Side-chain swaps in a nanobody against the polymeric immunoglobulin receptor

The target is an Ig-like V-type domain of the rabbit polymeric immunoglobulin receptor.

Target sequence: PSSIFGPGEVNVLEGDSVSITCYYPTTSVTRHSRKFWCREEESGRCVTLASTGYTSQEYSGRGKLTDFPDKGEFVVTVDQLTQNDSGSYKCGVGVNGRGLDFGVNVL

Starting nanobody, numbered sequentially along the chain: QGQLVESGGGLVQPGGSLRLSCADAGDTSGPFLMAWYRQAPGKERELVARIVAGIITYYADFVKGRFTISRDNAKSTLYLQMNSLKPEDTAMYYCARISLTTPSILYWGQGTRVTVSA

Predicted structure:
């Protein structure tokens, strides 16, 4: 099972903001590892929307990922939500699709 | 709904140990966050330690390795092992269950008193 944990489902309203906190074990490895927030596509690919030091164009001006390695958590904040933001997401540590992640449904 | 019941507090000399327990009769489906907070007289309630899904721990800086948070999922019980106790640890200790969705306290226990005095 995954060692990454977060909310399984969040309910959002169009125009609102959401903060999603995901938790990871505090080790020397995870402290410095890439943290990510990606959206699952029908192809099975999970497309990165934000990660440590990176924000996608889709999230430009409205989304970010902030890591708190002393606490073993990172927070994804997304503003100006629309119906298009609904979907299946993953938060995790390392490389997308390589097993250290947790599924988050945004409704 | 859930109810949190703390126990294990008491009077102890400096350098001593106590183990606090928190019986959690609430819904345990899905991942969840539990925590110990404390409140000394005249001070604000402050986080001592938290644990997510019984695995992922965090401790306030003042703990300095003296306390250990753990959870026995089979017994639905949260623990705080407190070693090397100091007079400044004197406080009411509360357990809390916290929502992962909008990280806010869902409910508190009634508290258990810890007094560290010579």
């Amino acid at each position: 099972p995954s060692s990454i944990f977060g909310p399984g489902e969040v309910n959002v309203l169009e125009g609102d903001s959401v903060s999603i906190t995901c938790y990871y074990p505090t080790t020397s490895v995870t402290r410095h590892s890439r943290k990510f927030w990606c959206r699952e596509e029908e192809s099975g690919r999970c497309v990165t929307l934000a990660s440590t030091g990176y924000t996608s164009q889709e999230y430009s001006g409205r989304g970010k990922l902030t890591d708190f390695p002393d606490k073993g958590e990172f927070v994804v904040t997304v503003d100006q939500l629309t119906q298009n933001d609904s979907g299946s997401y993953k938060c995790g540590v390392g490389v997308n699709g390589r097993g250290l992640d947790f599924g988050v449904n945004v409704l | 709904q859930g109810q949190l019941v703390e126990s294990g507090g008491g009077l102890v000399q400096p350098g001593g140990s106590l183990r606090l327990s928190c019986a959690d009769a609430g819904d345990t489906s899905g991942p969840f966050l539990m925590a110990w907070y404390r409140q000394a007289p005249g001070k604000e309630r402050e986080l001592v330690a938290r644990i997510v899904a019984g695995i992922i721990t965090y401790y306030a800086d003042f703990v300095k390795g003296r306390f250990t948070i753990s959870r026995d999922n089979a017994k639905s019980t949260l623990y705080l092992q407190m070693n090397s106790l100091k007079p400044e640890d004197t406080a009411m200790y509360y357990c809390a269950r916290i929502s992962l969705t909008t990280p806010s306290i869902l409910y508190w226990g009634q508290g258990t008193r810890v007094t560290v005095s010579a």

All structures and binding effects described here are computed, and none has been measured.

1. What happens when P103 in the binder's CDR3 loop becomes isoleucine? P103I is predicted to be beneficial. The proline only grazes target T21, whereas the isoleucine settles against it, and binder V52 also picks up a contact with target F5. A branched hydrocarbon side chain reaches farther than the proline ring, which probably helps it cover the nonpolar part of the threonine. This variant becomes the working design.

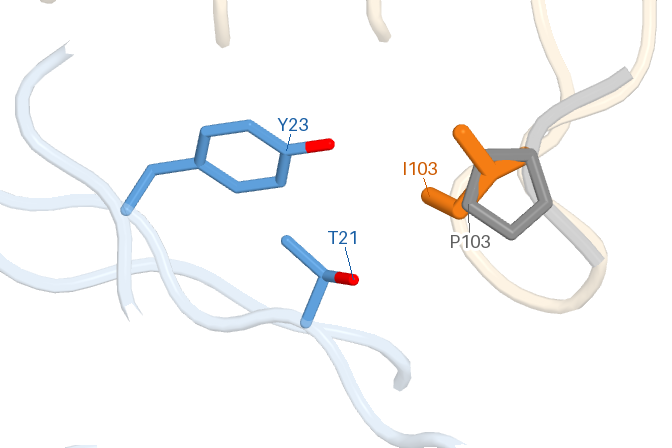
P103I beside target T21 and Y23, with the old side chain in gray, the new one in orange and the target's residues in blue. Each close-up shows one of several predicted models, with close polar atoms joined by dashes; the text counts only contacts that most of the models share.

2. How does T101L, two positions away in the same loop, compare with the working design? It brings a predicted loss. Binder T101 lightly brushes target P7, E9, V10 and S19, while leucine rests against V10 alone. That firmer contact does not pay off, perhaps because the larger side chain keeps the rest of the loop from sitting comfortably. The working design keeps T101.

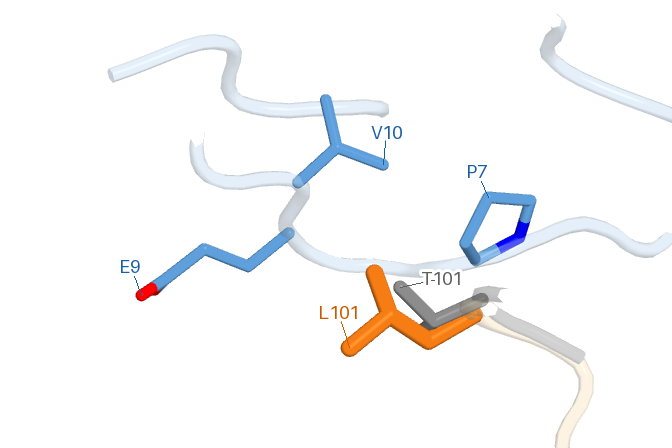
T101L with target P7, E9 and V10.

3. What does Y58E do in the binder's CDR2? The swap is predicted to be strongly deleterious. Y58 lies against target D70 and K71, and with glutamate there the nanobody can no longer be placed reliably on the target. A negative charge might look like a partner for K71, but target D70 and E73 are acidic and close by. Repulsion and the loss of the broad aromatic ring are both plausible causes, and the swap is dropped.

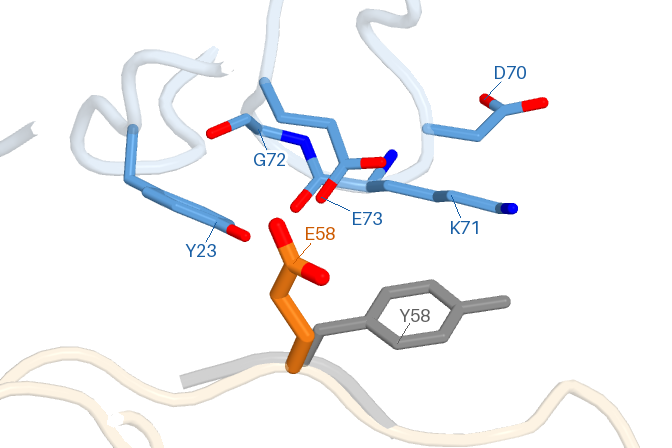
Y58E laid onto the earlier design's pose, near target Y23, D70, K71 and E73.

4. How does the binder respond to R50Y, also in CDR2? The result is a large predicted loss. R50 does three jobs: it leans on target Y23, donates a hydrogen bond to the backbone of target K71 and forms a salt bridge with target E73. The tyrosine variant has no dependable modelled complex. Its ring could in principle meet Y23, but a neutral side chain cannot supply the salt bridge, which may be the decisive difference. Arginine stays.

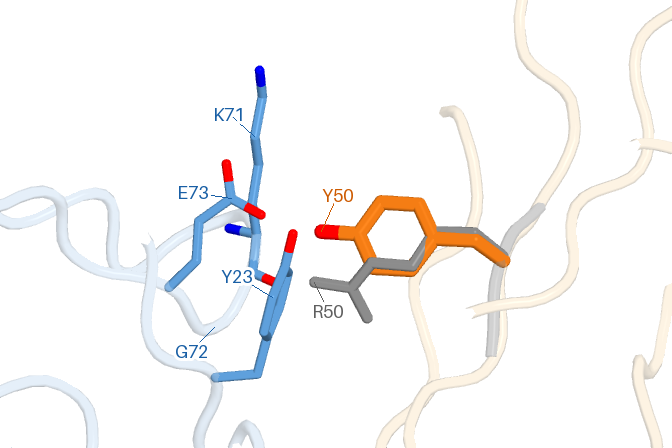
R50Y superimposed on the earlier design's pose, with target Y23, K71, G72 and E73.

5. What follows from T57V, which exchanges a hydroxyl for a methyl group in CDR2? It is predicted to be deleterious. Binder T57 makes only glancing contact with target T26, and valine keeps no consistent contact with the target. A polar group may suit this position at the rim better, although so faint a contact does little to explain the result. The swap is not carried forward.

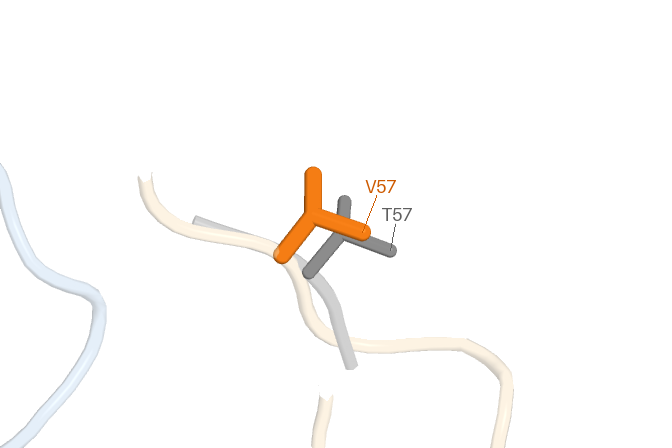
T57V, with no target residue close enough to be drawn.

6. What is the effect of adding two methyl groups to CDR2 through A53V? A large predicted loss follows. The binder's alanine sits directly against the ring of target F5, and the valine variant yields no trustworthy binding arrangement. Binder P31, V52, I55 and I56 also gather around that ring, so there may be little room for a branched side chain. The working design retains A53.

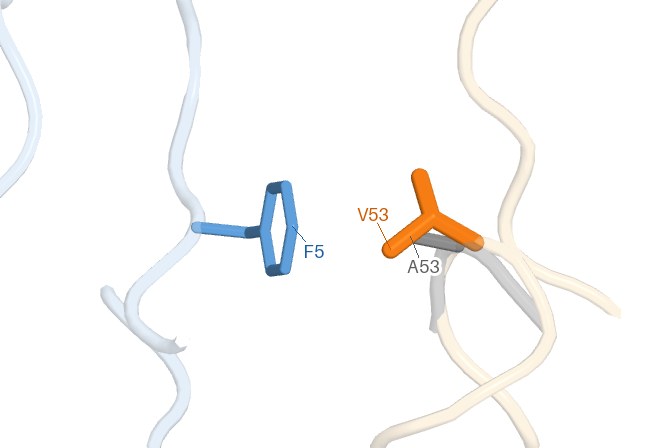
A53V next to target F5.

7. How does I56M, one hydrophobic CDR2 residue for another, fare? It is predicted to be strongly deleterious. Binder I56 nestles among target F5, Y23, Y24 and P25, while with methionine the nanobody's placement becomes uncertain. Methionine is longer, unbranched and more flexible, which suggests that this cluster of rings selects for shape as well as hydrophobicity. The swap is set aside.

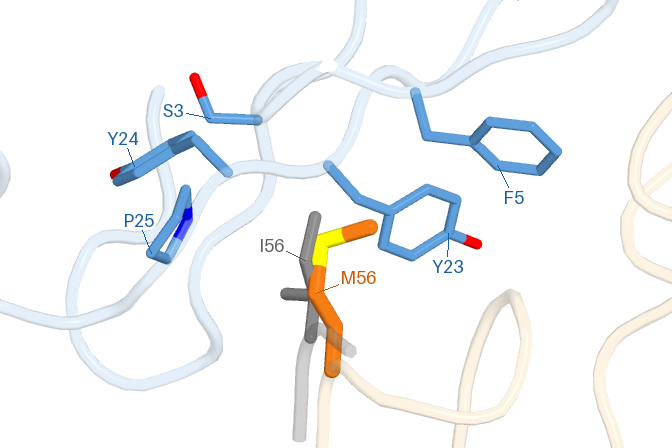
I56M among target S3, F5, Y23, Y24 and P25.

8. What if CDR1 receives a tryptophan through L33W? The predicted loss is large. In the working design, binder L33 only skims target Y23. Tryptophan could offer that ring more surface, but no convincing complex emerges. Its bulky double ring may crowd a region where binder R50, V52, I56 and L100 already meet the same tyrosine. Leucine remains in place.

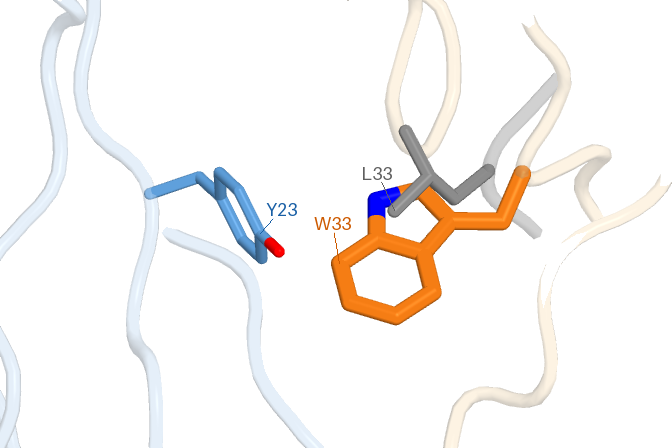
L33W laid onto the earlier design's pose, beside target Y23.

9. What comes of shortening a CDR3 side chain with T101A? This swap gives a predicted gain. Alanine keeps the threonine's light contacts with target P7, E9 and V10 and gives up the one with S19. Next door, binder L100 now rests against target G6 and P7. Taken with T101L, this suggests that a small residue at 101 lets the loop settle so that its neighbor can engage the target. T101A joins P103I in the working design.

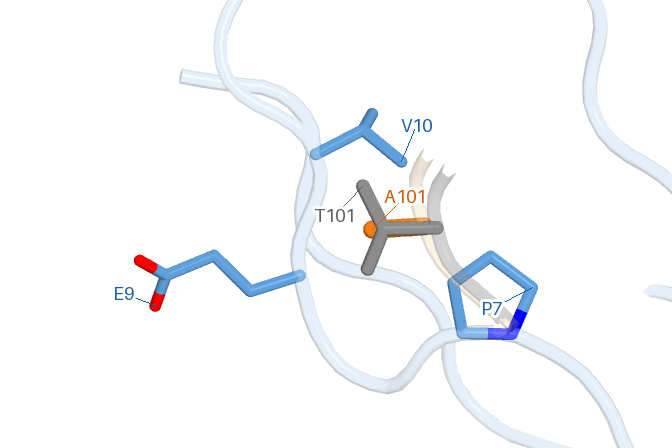
T101A with target P7, E9 and V10.

10. With A101 now in the binder, how does A53V turn out? Once again it is predicted to be strongly deleterious. This time the complex can be modelled, and valine touches target F5 as alanine does, but binder L100 loses its contacts with target G6 and P7. Extra bulk in CDR2 may shift the nanobody enough to disturb CDR3, so a swap can keep its own contact and still cost others. The working design is unchanged.

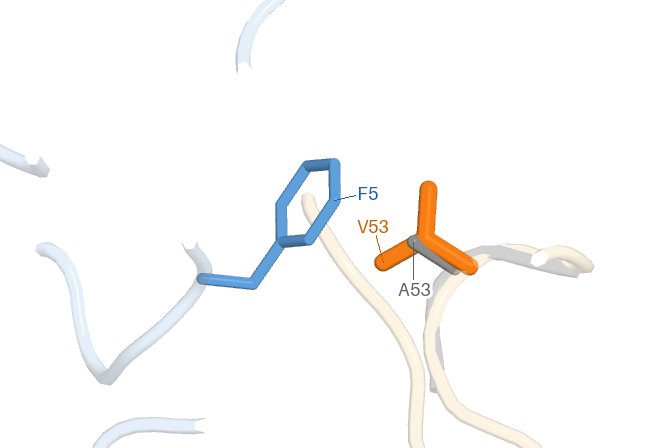
A53V and target F5.

11. What does one extra carbon do in the neighboring swap V52I? It produces a large predicted loss. Binder V52 contacts both F5 and Y23 of the target, and the isoleucine variant finds no well-defined position on that surface. Both side chains are hydrophobic and branch next to the backbone, so size is the likeliest explanation: valine may already fill the space by the two rings. V52 is kept.

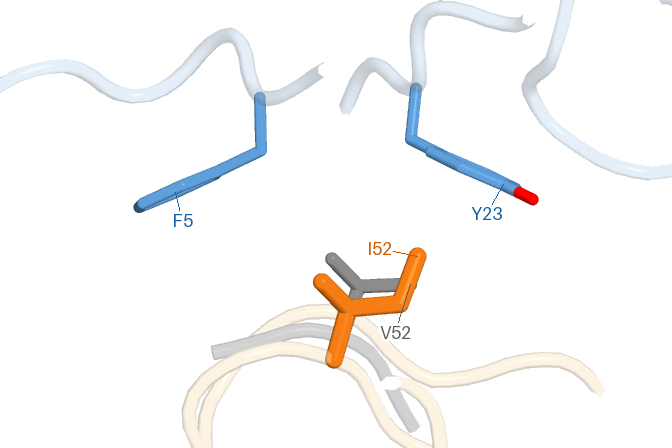
V52I with target F5 and Y23.

12. How does a branched hydrocarbon serve at binder position 50, in R50I? The swap is predicted to be highly deleterious. Arginine's contacts with target Y23, K71 and E73 give way to a complex too uncertain to interpret. Isoleucine is smaller than the tyrosine of trial 4, so ring bulk alone is unlikely to explain both results. What the two replacements share is the absence of arginine's long, positively charged side chain, which the working design retains.

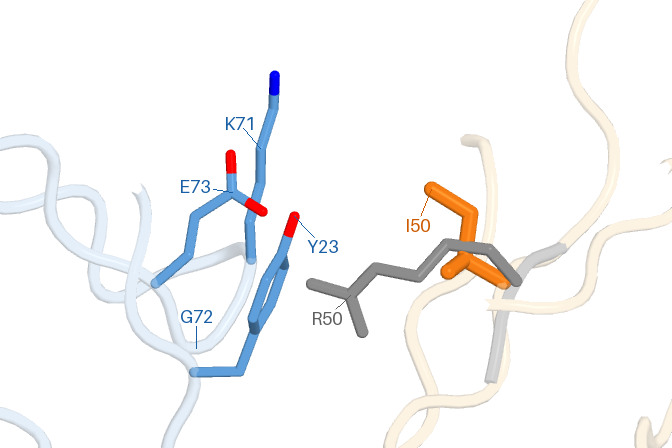
R50I overlaid on the earlier design's pose, near target Y23, K71, G72 and E73.

13. What about a single aromatic ring in CDR1, with L33F? The outcome is a predicted loss, though a milder one than for tryptophan. Phenylalanine makes fuller contact with target Y23 than leucine does, so the contacts alone do not account for the result. The trend from leucine to phenylalanine to tryptophan is consistent with a growing cost of bulk at this position. The working design keeps L33.

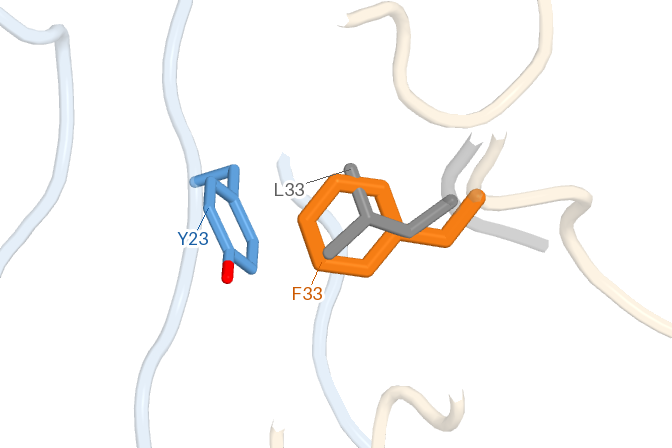
L33F beside target Y23.

14. What happens when I56L moves the branch point of this CDR2 side chain? It is predicted to be beneficial. Leucine meets the same target residues as isoleucine, namely F5, Y23, Y24 and P25, while binder Y58 loses its contact with target D70. Nothing in those contacts explains a gain. Considering I56M as well, one inference is that the site prefers a compact, branched side chain and that leucine's shape fits it more easily. I56L enters the working design.

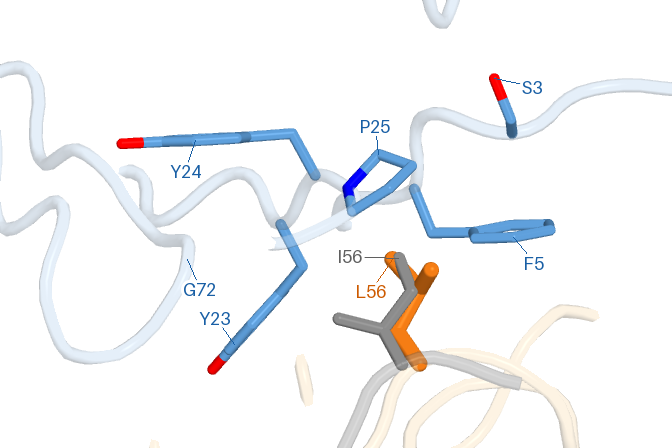
I56L among target S3, F5, Y23, Y24, P25 and G72.

15. How does the updated working design take a small polar residue, in R50S? A large predicted loss results. Where arginine spans target Y23, K71 and E73, serine leaves the nanobody without a reliable placement. Its hydroxyl can form hydrogen bonds, but it is probably too short to reach the backbone of K71 and has no charge to pair with E73. The swap is discarded.

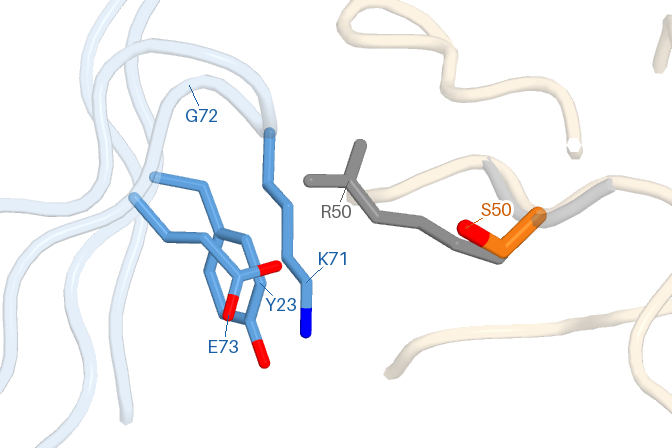
R50S laid onto the earlier design's pose, with target Y23, K71, G72 and E73.

16. And what does leucine do at the same position, in R50L? It too is predicted to be strongly deleterious, and no credible complex is obtained. Leucine might mimic the nonpolar stem of arginine against target Y23, but it can replace neither the hydrogen bond to K71 nor the salt bridge to E73. Aromatic, aliphatic and small polar replacements all fare alike, which points to arginine's combination of reach and charge. R50 stays.

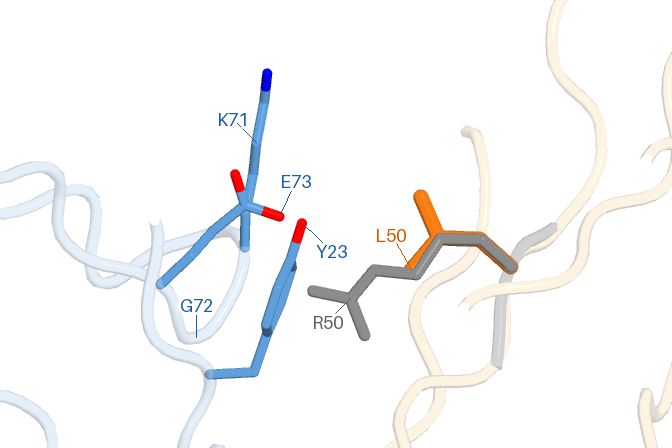
R50L superimposed on the earlier design's pose, beside target Y23, K71, G72 and E73.

The best design overall carries I56L, T101A and P103I. It shows a large predicted gain over the starting nanobody, and its interface is modelled with confidence.

Final sequence: QGQLVESGGGLVQPGGSLRLSCADAGDTSGPFLMAWYRQAPGKERELVARIVAGILTYYADFVKGRFTISRDNAKSTLYLQMNSLKPEDTAMYYCARISLATISILYWGQGTRVTVSA

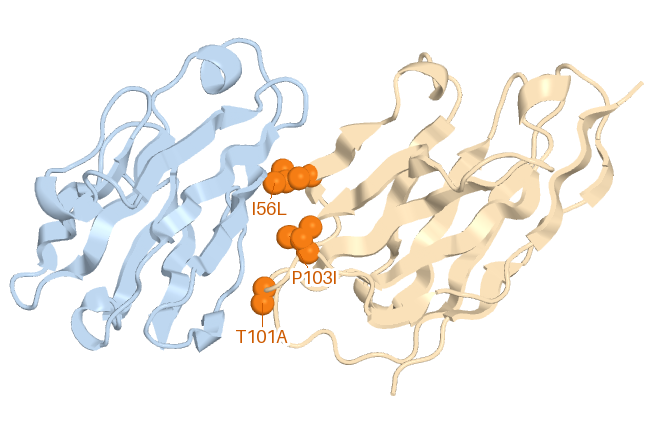
The whole final complex, with the target in pale blue, the binder in pale orange and the side chains changed by I56L, T101A and P103I as orange spheres.

For this target, the predictions favor closely fitted nonpolar side chains around its F5 and Y23. In the binder's CDR2, that means valine at 52, alanine at 53 and leucine at 56. Binder I55 also covers target F5, and binder P31 meets target F5 and F102, although neither position is varied here. Beside this patch, the predictions favor arginine at binder position 50, linking target Y23, K71 and E73, and tyrosine over glutamate at 58, against target K71.

In CDR3, they favor isoleucine at 103 against target T21 and a small alanine at 101, which appears to let binder L100 reach target G6 and P7 as well as Y23.

The changes to avoid, by the same predictions, are an uncharged residue at binder position 50, an acidic one at 58, methionine at 56, valine at 57 and added bulk at 33, 52, 53 or 101. A fuller contact at one position can accompany a predicted loss overall, so each swap is best judged by how the whole interface responds.